# Mutating a nanobody against the flagellar protein FliT

The target was the flagellar protein FliT from Paraburkholderia phymatum.

Target sequence: MANDALTRAYGLTKELESVALQGDWTRAASLVEACSPLFRQLAPEQSAEALDMIREIHRINASVMQRAHASRDELAARQNEAISKIEAARQYQITGIMSARSR

Starting nanobody, numbered sequentially along the chain: QVQLQESGGGLVQAGGSLRLSCVASGRTISNAGMVWFRQAPGKERKFVAAIFGKMLAYAESVKGRFTISRDNAKNTVHLQMNSLKPEDTAVYYCHSSYIDDPDSYWGKGTQVTVSS

Backbone model:
């Protein structure tokens, strides 16, 4: 069937969506790699129903990418907050030492 | 709000058959992407089968043994599972999604146990 690669890609994409919701980005990356060659096998002409499935695959991939970026941004924000607290604590210690020496 | 209820799971010997049902309420499934997933203990949730319009998709491990179908009049999706193997033992989940809804919906799952 001309759509075997497409229906396999759809199945992997649904699994990717589920895995991304669980935050398992290592498994998500493996699923993306498995999906890439299936898209390269697609014929240029597709039925209207197949095009709807392709559009759904792209929508899911975009949603997964947005979730990955949000996860990365949240981690970066926590790291930056921790760095700021460490710097503030270091500066407080420096200021306290300098005040004690001046007294 | 869409609710999904799976049924039809149970204990069956290898080589046997089971038919799972997933009844949806709150919205018609005629335009939905309907998917069966399964999750074995300690394993990731894995894709089993999907129905999207007239297009059917199956995981390679179940092709030829499982058949997904939709009964729009009863707002129900079925998974006919034949030639069951111990490797098919898992909780089976029904999942629905709609193009115009950013949320998707999950059932609570039904246990399938295949003994050798």
């Amino acid at each position: 069937m001309a759509n075997d690669a497409l229906t396999r890609a759809y199945g992997l994409t649904k699994e990717l969506e589920s895995v991304a919701l669980q935050g398992d980005w290592t498994r998500a990356a493996s699923l993306v790699e498995a999906c890439s060659p299936l898209f390269r096998q697609l014929a240029p002409e597709q039925s209207a129903e197949a095009l709807d499935m392709i559009r759904e695959i792209h929508r899911i991939n975009a949603s997964v990418m947005q979730r990955a970026h949000a996860s990365r941004d949240e981690l970066a924000a926590r790291q930056n907050e921790a760095i700021s607290k460490i710097e503030a604590a270091r500066q407080y210690q420096i200021t306290g030492i300098m005040s004690a020496r001046s007294r | 709000q869409v609710q999904l209820q799976e049924s039809g799971g149970g204990l069956v010997q290898a080589g046997g058959s089971l038919r799972l049902s997933c009844v949806a309420s709150g919205r018609t499934i005629s335009n939905a992407g309907m998917v069966w997933f399964r999750q074995a203990p300690g394993k990731e949730r894995k894709f089993v089968a999907a129905i999207f319009g007239k297009m059917l998709a199956y995981a390679e491990s179940v092709k030829g043994r499982f058949t997904i179908s939709r009964d729009n009049a009863k707002n129900t999706v079925h998974l006919q599972m034949n030639s069951l193997k111990p490797e098919d033992t898992a909780v089976y989940y029904c999942h629905s999604s709609y193009i115009d809804d950013p949320d998707s919906y999950w059932g609570k799952g039904t246990q399938v146990t295949v003994s050798s």

All structures and binding outcomes below were computed, not measured by experiment.

## G33S, G53P and L56P

Binder G33, in CDR1, lay at the edge of target Y10, while G53 and L56, in CDR2, grazed target E49 and T7, respectively. The mutant ranked far lower than the starting design, which remained the current lead. No reliable binding pose emerged. The prolines may have distorted CDR2, but no single mutation could be blamed.

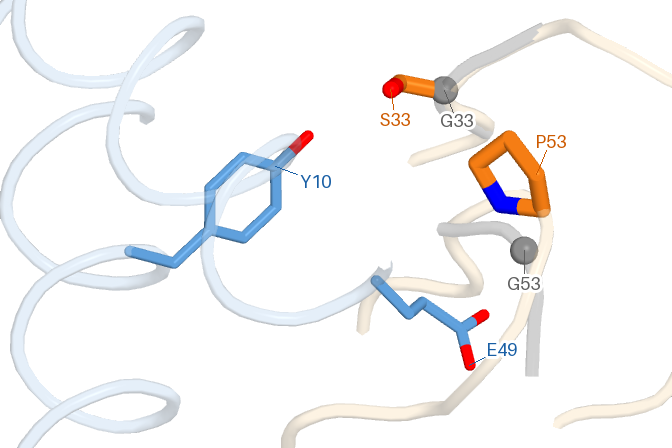
G33S and G53P overlaid on the earlier pose near target Y10 and E49, with old side chains gray, new ones orange and target residues blue. Only one of the repeated predictions is pictured each time, with dashes for its possible hydrogen bonds; the text follows the consensus of the predictions, so the two can differ.

## I99S

In CDR3, binder I99 made only glancing contact with target E56 and R59. Serine improved predicted binding, and this mutant became the current lead. S99 brushed the same residues, so the contacts did not explain the gain.

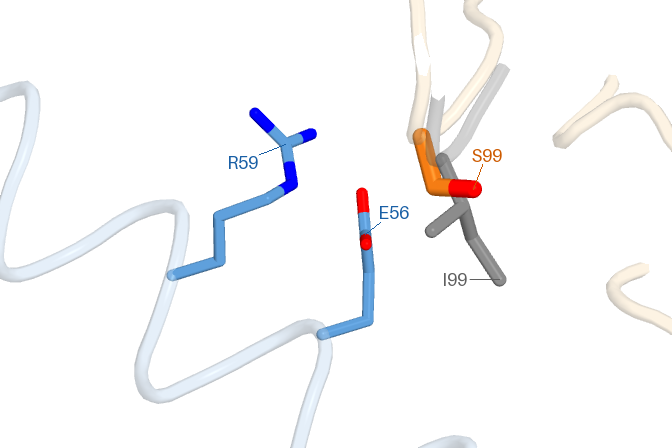
I99S beside target E56 and R59.

## K54E, S97M and S99G

Binder K54, in CDR2, rested against target E49. In CDR3, S97 hydrogen-bonded to target K14, and S99 skimmed target E56 and R59. Predicted binding was greatly reduced, and the mutations were dropped. The nanobody could not be placed with confidence; charge reversal, a lost hydrogen bond and a looser loop were all possible causes.

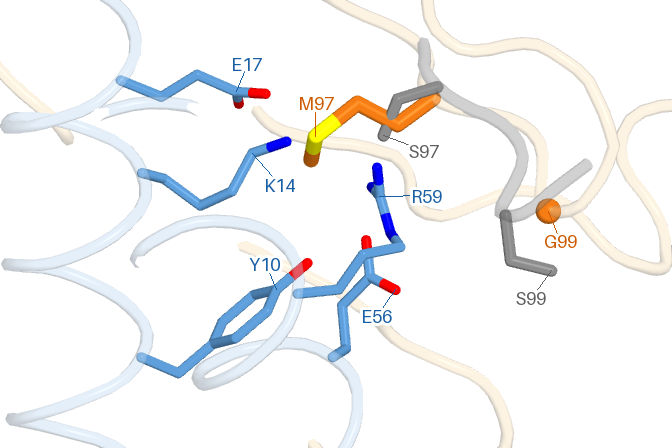
S99G and S97M overlaid on the earlier pose, with target Y10, K14, E17, E56 and R59.

## K54E

This mutant changed only binder K54, the lysine lying against target E49. It ranked far below the current lead and had no dependable pose. K54E alone was therefore enough for a large loss, probably because it brought a negative charge up to the target's glutamate.

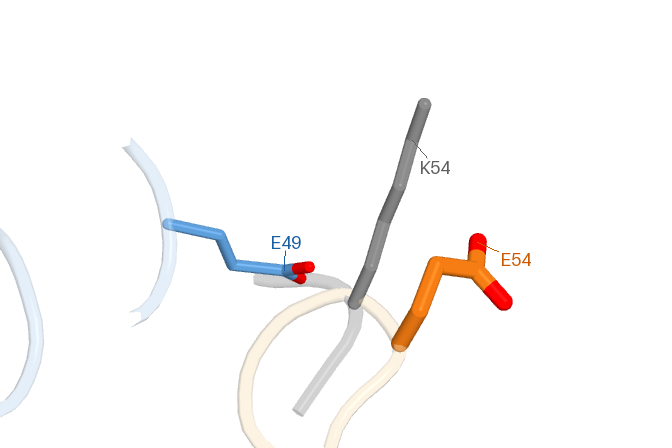
K54E next to target E49.

## G33I, F52D and L56F

Binder F52, in CDR2, nestled among target Y10, D52, M53 and E56, whereas binder G33 and L56 scarcely reached target Y10 and T7. Together the mutations sharply reduced predicted binding, leaving no credible pose. An aspartate facing acidic residues was a plausible cause, though its effect was not isolated.

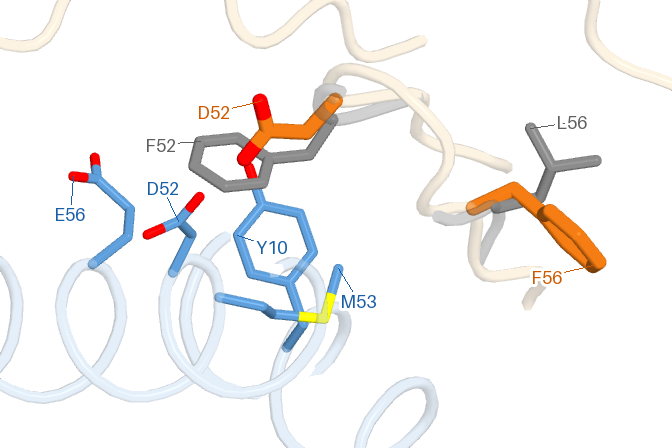
F52D and L56F overlaid on the earlier pose, with target Y10, D52, M53 and E56.

## F52N

Asparagine replaced the binder ring that lay against target Y10, D52, M53 and E56. The mutant ranked far lower, and its placement on FliT was uncertain. A small polar amide probably could not substitute for the broad nonpolar face of phenylalanine.

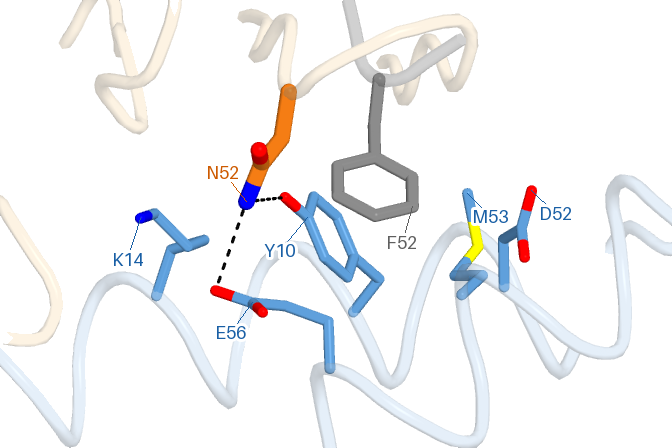
F52N among target Y10, K14, D52, M53 and E56.

## F52M

The same binder ring, with its contacts to target Y10, D52, M53 and E56, was exchanged for methionine. Predicted binding was again greatly reduced, with no reliable pose. Since methionine is also hydrophobic, the result suggested that the flat, rigid shape of phenylalanine mattered too. The current lead kept F52.

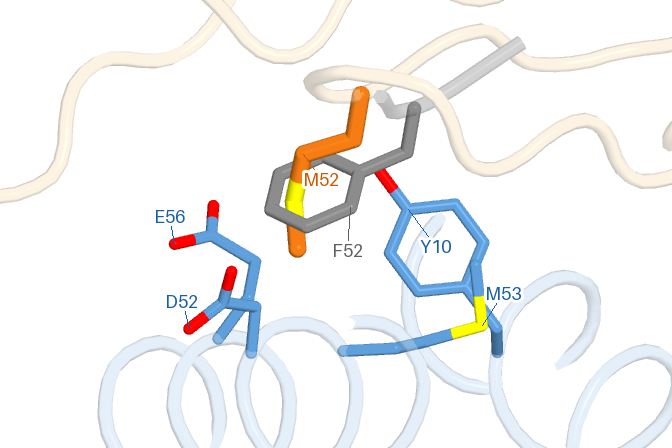
F52M with target Y10, D52, M53 and E56.

## G33R

Binder G33, having no side chain, only grazed target Y10. With arginine there, the mutant ranked higher and became the current lead, carrying I99S with it.

R33 formed salt bridges with target D52 and E56 and lay along E56, so charge complementarity was the likely benefit. The pose also shifted. Binder F47 gained packing against target Y10 and K14, as did binder A57 against Y10. Meanwhile, binder V35 left target K14, binder F37 left target S18, and the backbone hydrogen bond between binder F47 and target E15 disappeared.

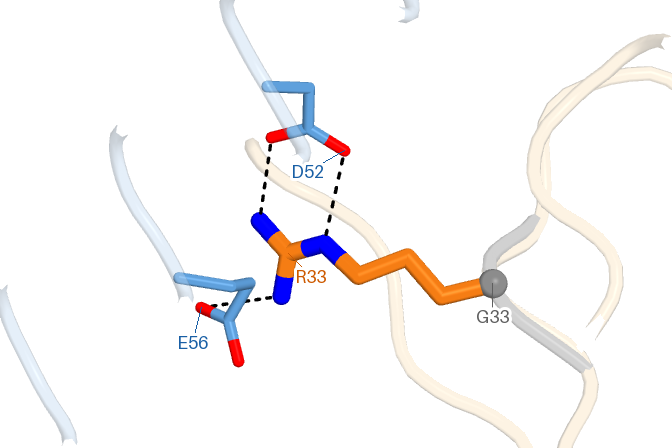
G33R near target D52 and E56, with the old binder overlaid on the new pose.

## A50V

Binder A50, in CDR2, sat against target Y10. Valine reduced predicted binding severely and was not kept. V50 still touched Y10, but binder F52 lost target Y10 and E56 while gaining E49, and binder K54 lost its backbone hydrogen bond to target E49. The branched side chain apparently crowded its neighbors out of position.

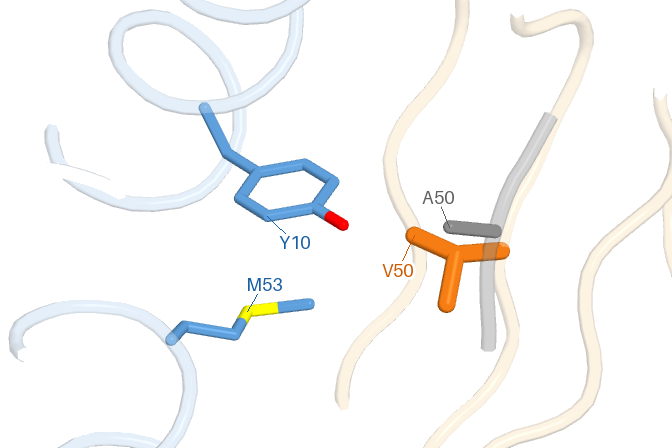
A50V beside target Y10 and M53.

## M55L, S99P and D100G

Binder M55, in CDR2, contacted target N3, L6, E49, A50 and M53. In CDR3, S99 just reached target D52, and D100 had no lasting partner on FliT. Predicted binding improved, and all three mutations entered the current lead.

L55 kept most of methionine's contacts, trading target L6 for T7. P99 settled against target D52, while binder A50 loosened from target Y10. A better leucine fit, a reshaped CDR3 or less negative charge near an acidic surface could each have helped, but their contributions were not separated.

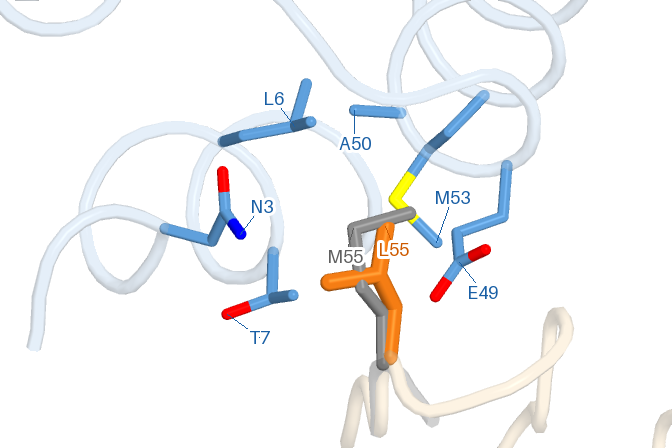
M55L among target N3, L6, T7, E49, A50 and M53.

## R33E, F52L and P99R

Binder R33 paired with target D52 and E56, binder F52 covered those residues plus Y10 and M53, and binder P99 leaned on target D52. This mutant ranked far lower than the current lead.

E33 hydrogen-bonded to target Y10 and formed a salt bridge with K14, but approached the like-charged E56. R99 similarly paired with target D52 while nearing target R55. L52 retained only target D52 and M53. Repulsion and lost packing may together have outweighed the new polar contacts.

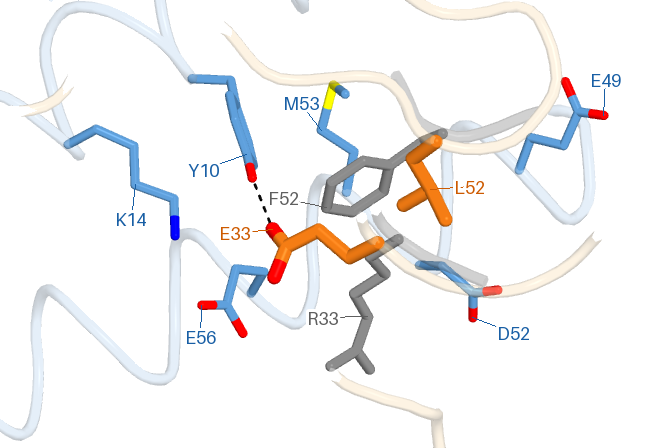
F52L and R33E with target Y10, K14, E49, D52, M53 and E56.

## F52H

Histidine put a different aromatic ring where binder F52 met target Y10, D52, M53 and E56. A large reduction in predicted binding followed. H52 hydrogen-bonded to target D52 and touched E49, D52 and M53, but no longer Y10 or E56. Binder F47 also lost target Y10, and binder K54 lost its backbone hydrogen bond. The smaller, more polar ring seemed unable to hold the surrounding interface in place.

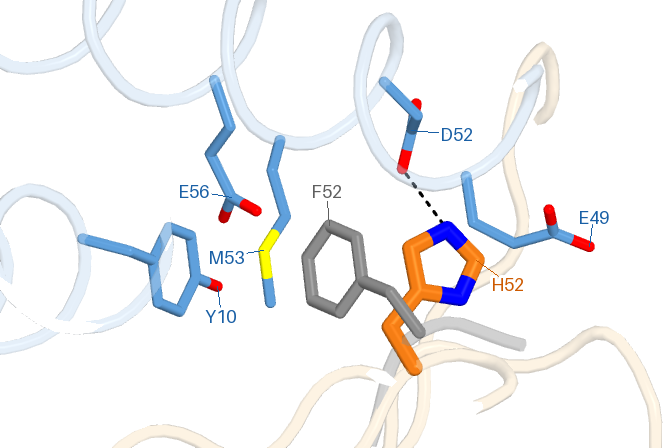
F52H among target Y10, E49, D52, M53 and E56.

## N31S, R33N and P99L

Binder N31, in CDR1, had no persistent target contact; R33 formed salt bridges with target D52 and E56, and P99 rested on D52. The combination ranked far lower. N33 offered only a hydrogen bond to target D52, L99 still touched that residue, and S31 stayed unengaged. Binder F52 lost target E56, and binder K54 again lost its backbone hydrogen bond. Removing the salt bridges was a likely, though unisolated, cause.

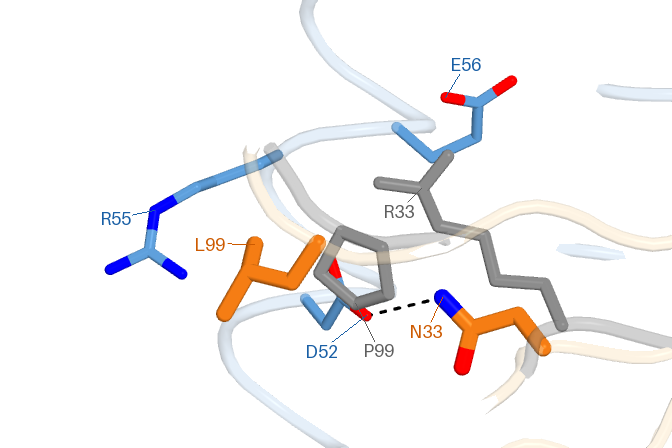
R33N and P99L near target D52, R55 and E56.

## K54H

Binder K54 was joined to target E49 by a backbone hydrogen bond. With histidine, predicted binding was essentially unchanged, and the current lead kept its lysine. H54 preserved the bond. Taken with K54E, this suggested that the position did not need a full positive charge but tolerated a negative one poorly.

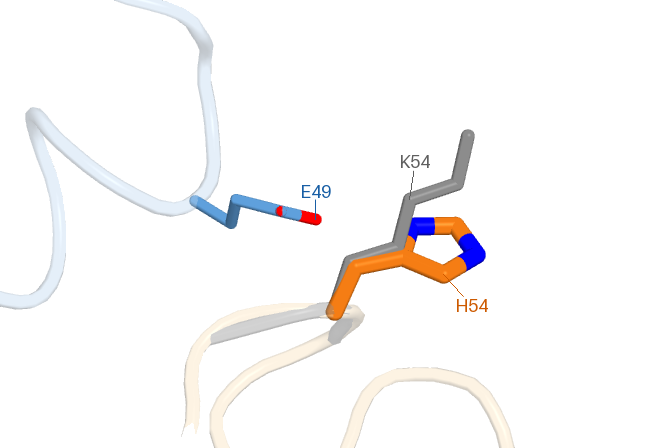
K54H next to target E49.

## A50P, F52D and L55H

Binder A50 lightly touched target Y10, binder F52 lay against target Y10, D52, M53 and E56, and binder L55 sat among target N3, T7, E49, A50 and M53. The mutant ranked far lower and yielded no trustworthy pose. Polar replacements at both hydrophobic positions may have undone the packing, and proline may have strained the backbone.

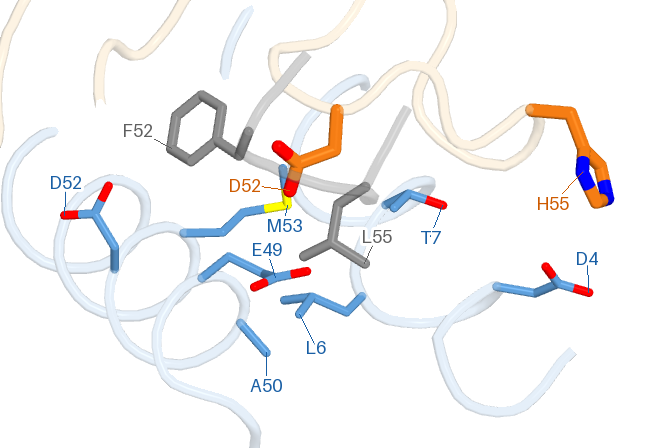
L55H and F52D overlaid on the earlier pose, with target D4, L6, T7, E49, A50, D52 and M53.

## R33D, G53S and L55R

Binder R33 engaged target D52 and E56, binder G53 skirted target E49, and binder L55 fitted among target N3, T7, E49, A50 and M53. Predicted binding was heavily reduced, and the current lead stood. No convincing pose was found. Aspartate facing the acidic patch and arginine in leucine's place were both plausible causes.

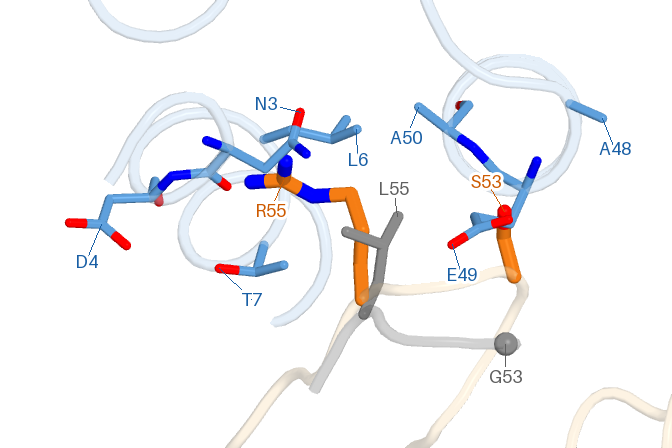
L55R and G53S overlaid on the earlier pose, with target N3, D4, L6, T7, A48, E49 and A50.

## The final design: G33R, M55L, I99P and D100G

The best design overall came from the M55L, S99P and D100G mutant, which inherited G33R and had reached proline at position 99 by way of serine. It ranked far higher than the starting nanobody, and its interface was predicted with confidence.

Final sequence: QVQLQESGGGLVQAGGSLRLSCVASGRTISNARMVWFRQAPGKERKFVAAIFGKLLAYAESVKGRFTISRDNAKNTVHLQMNSLKPEDTAVYYCHSSYPGDPDSYWGKGTQVTVSS

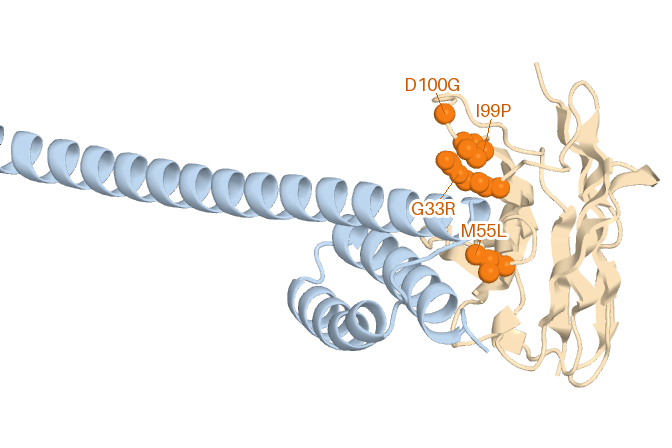
The whole final complex, with the target pale blue, the binder pale orange and side chains that differ from the start as orange spheres.

## What the predictions favored against FliT

The predictions favored hydrophobic packing from CDR2 beside a positive charge from CDR1. Binder position 52 called for phenylalanine against target Y10, D52, M53 and E56; asparagine, methionine and histidine each ranked far lower. Arginine at binder position 33 complemented target D52 and E56. Leucine at 55, reaching target N3, T7, E49, A50 and M53, and proline at 99, against target D52, were favored as a set with D100G.

Binder position 54 kept its backbone hydrogen bond to target E49 with either lysine or histidine. Unmutated residues completed the modelled interface: binder F37, F47 and A57 lay along the target helix bearing T7, Y10, G11 and K14, binder E44 touched target Q22, and binder E60 paired with target R8.

The predictions disfavored replacing binder F52, enlarging binder A50 to valine and placing glutamate at 54. Acidic residues at 33, polar or charged residues at 55 and prolines in CDR2 also appeared best avoided, although that evidence came only from combined mutations.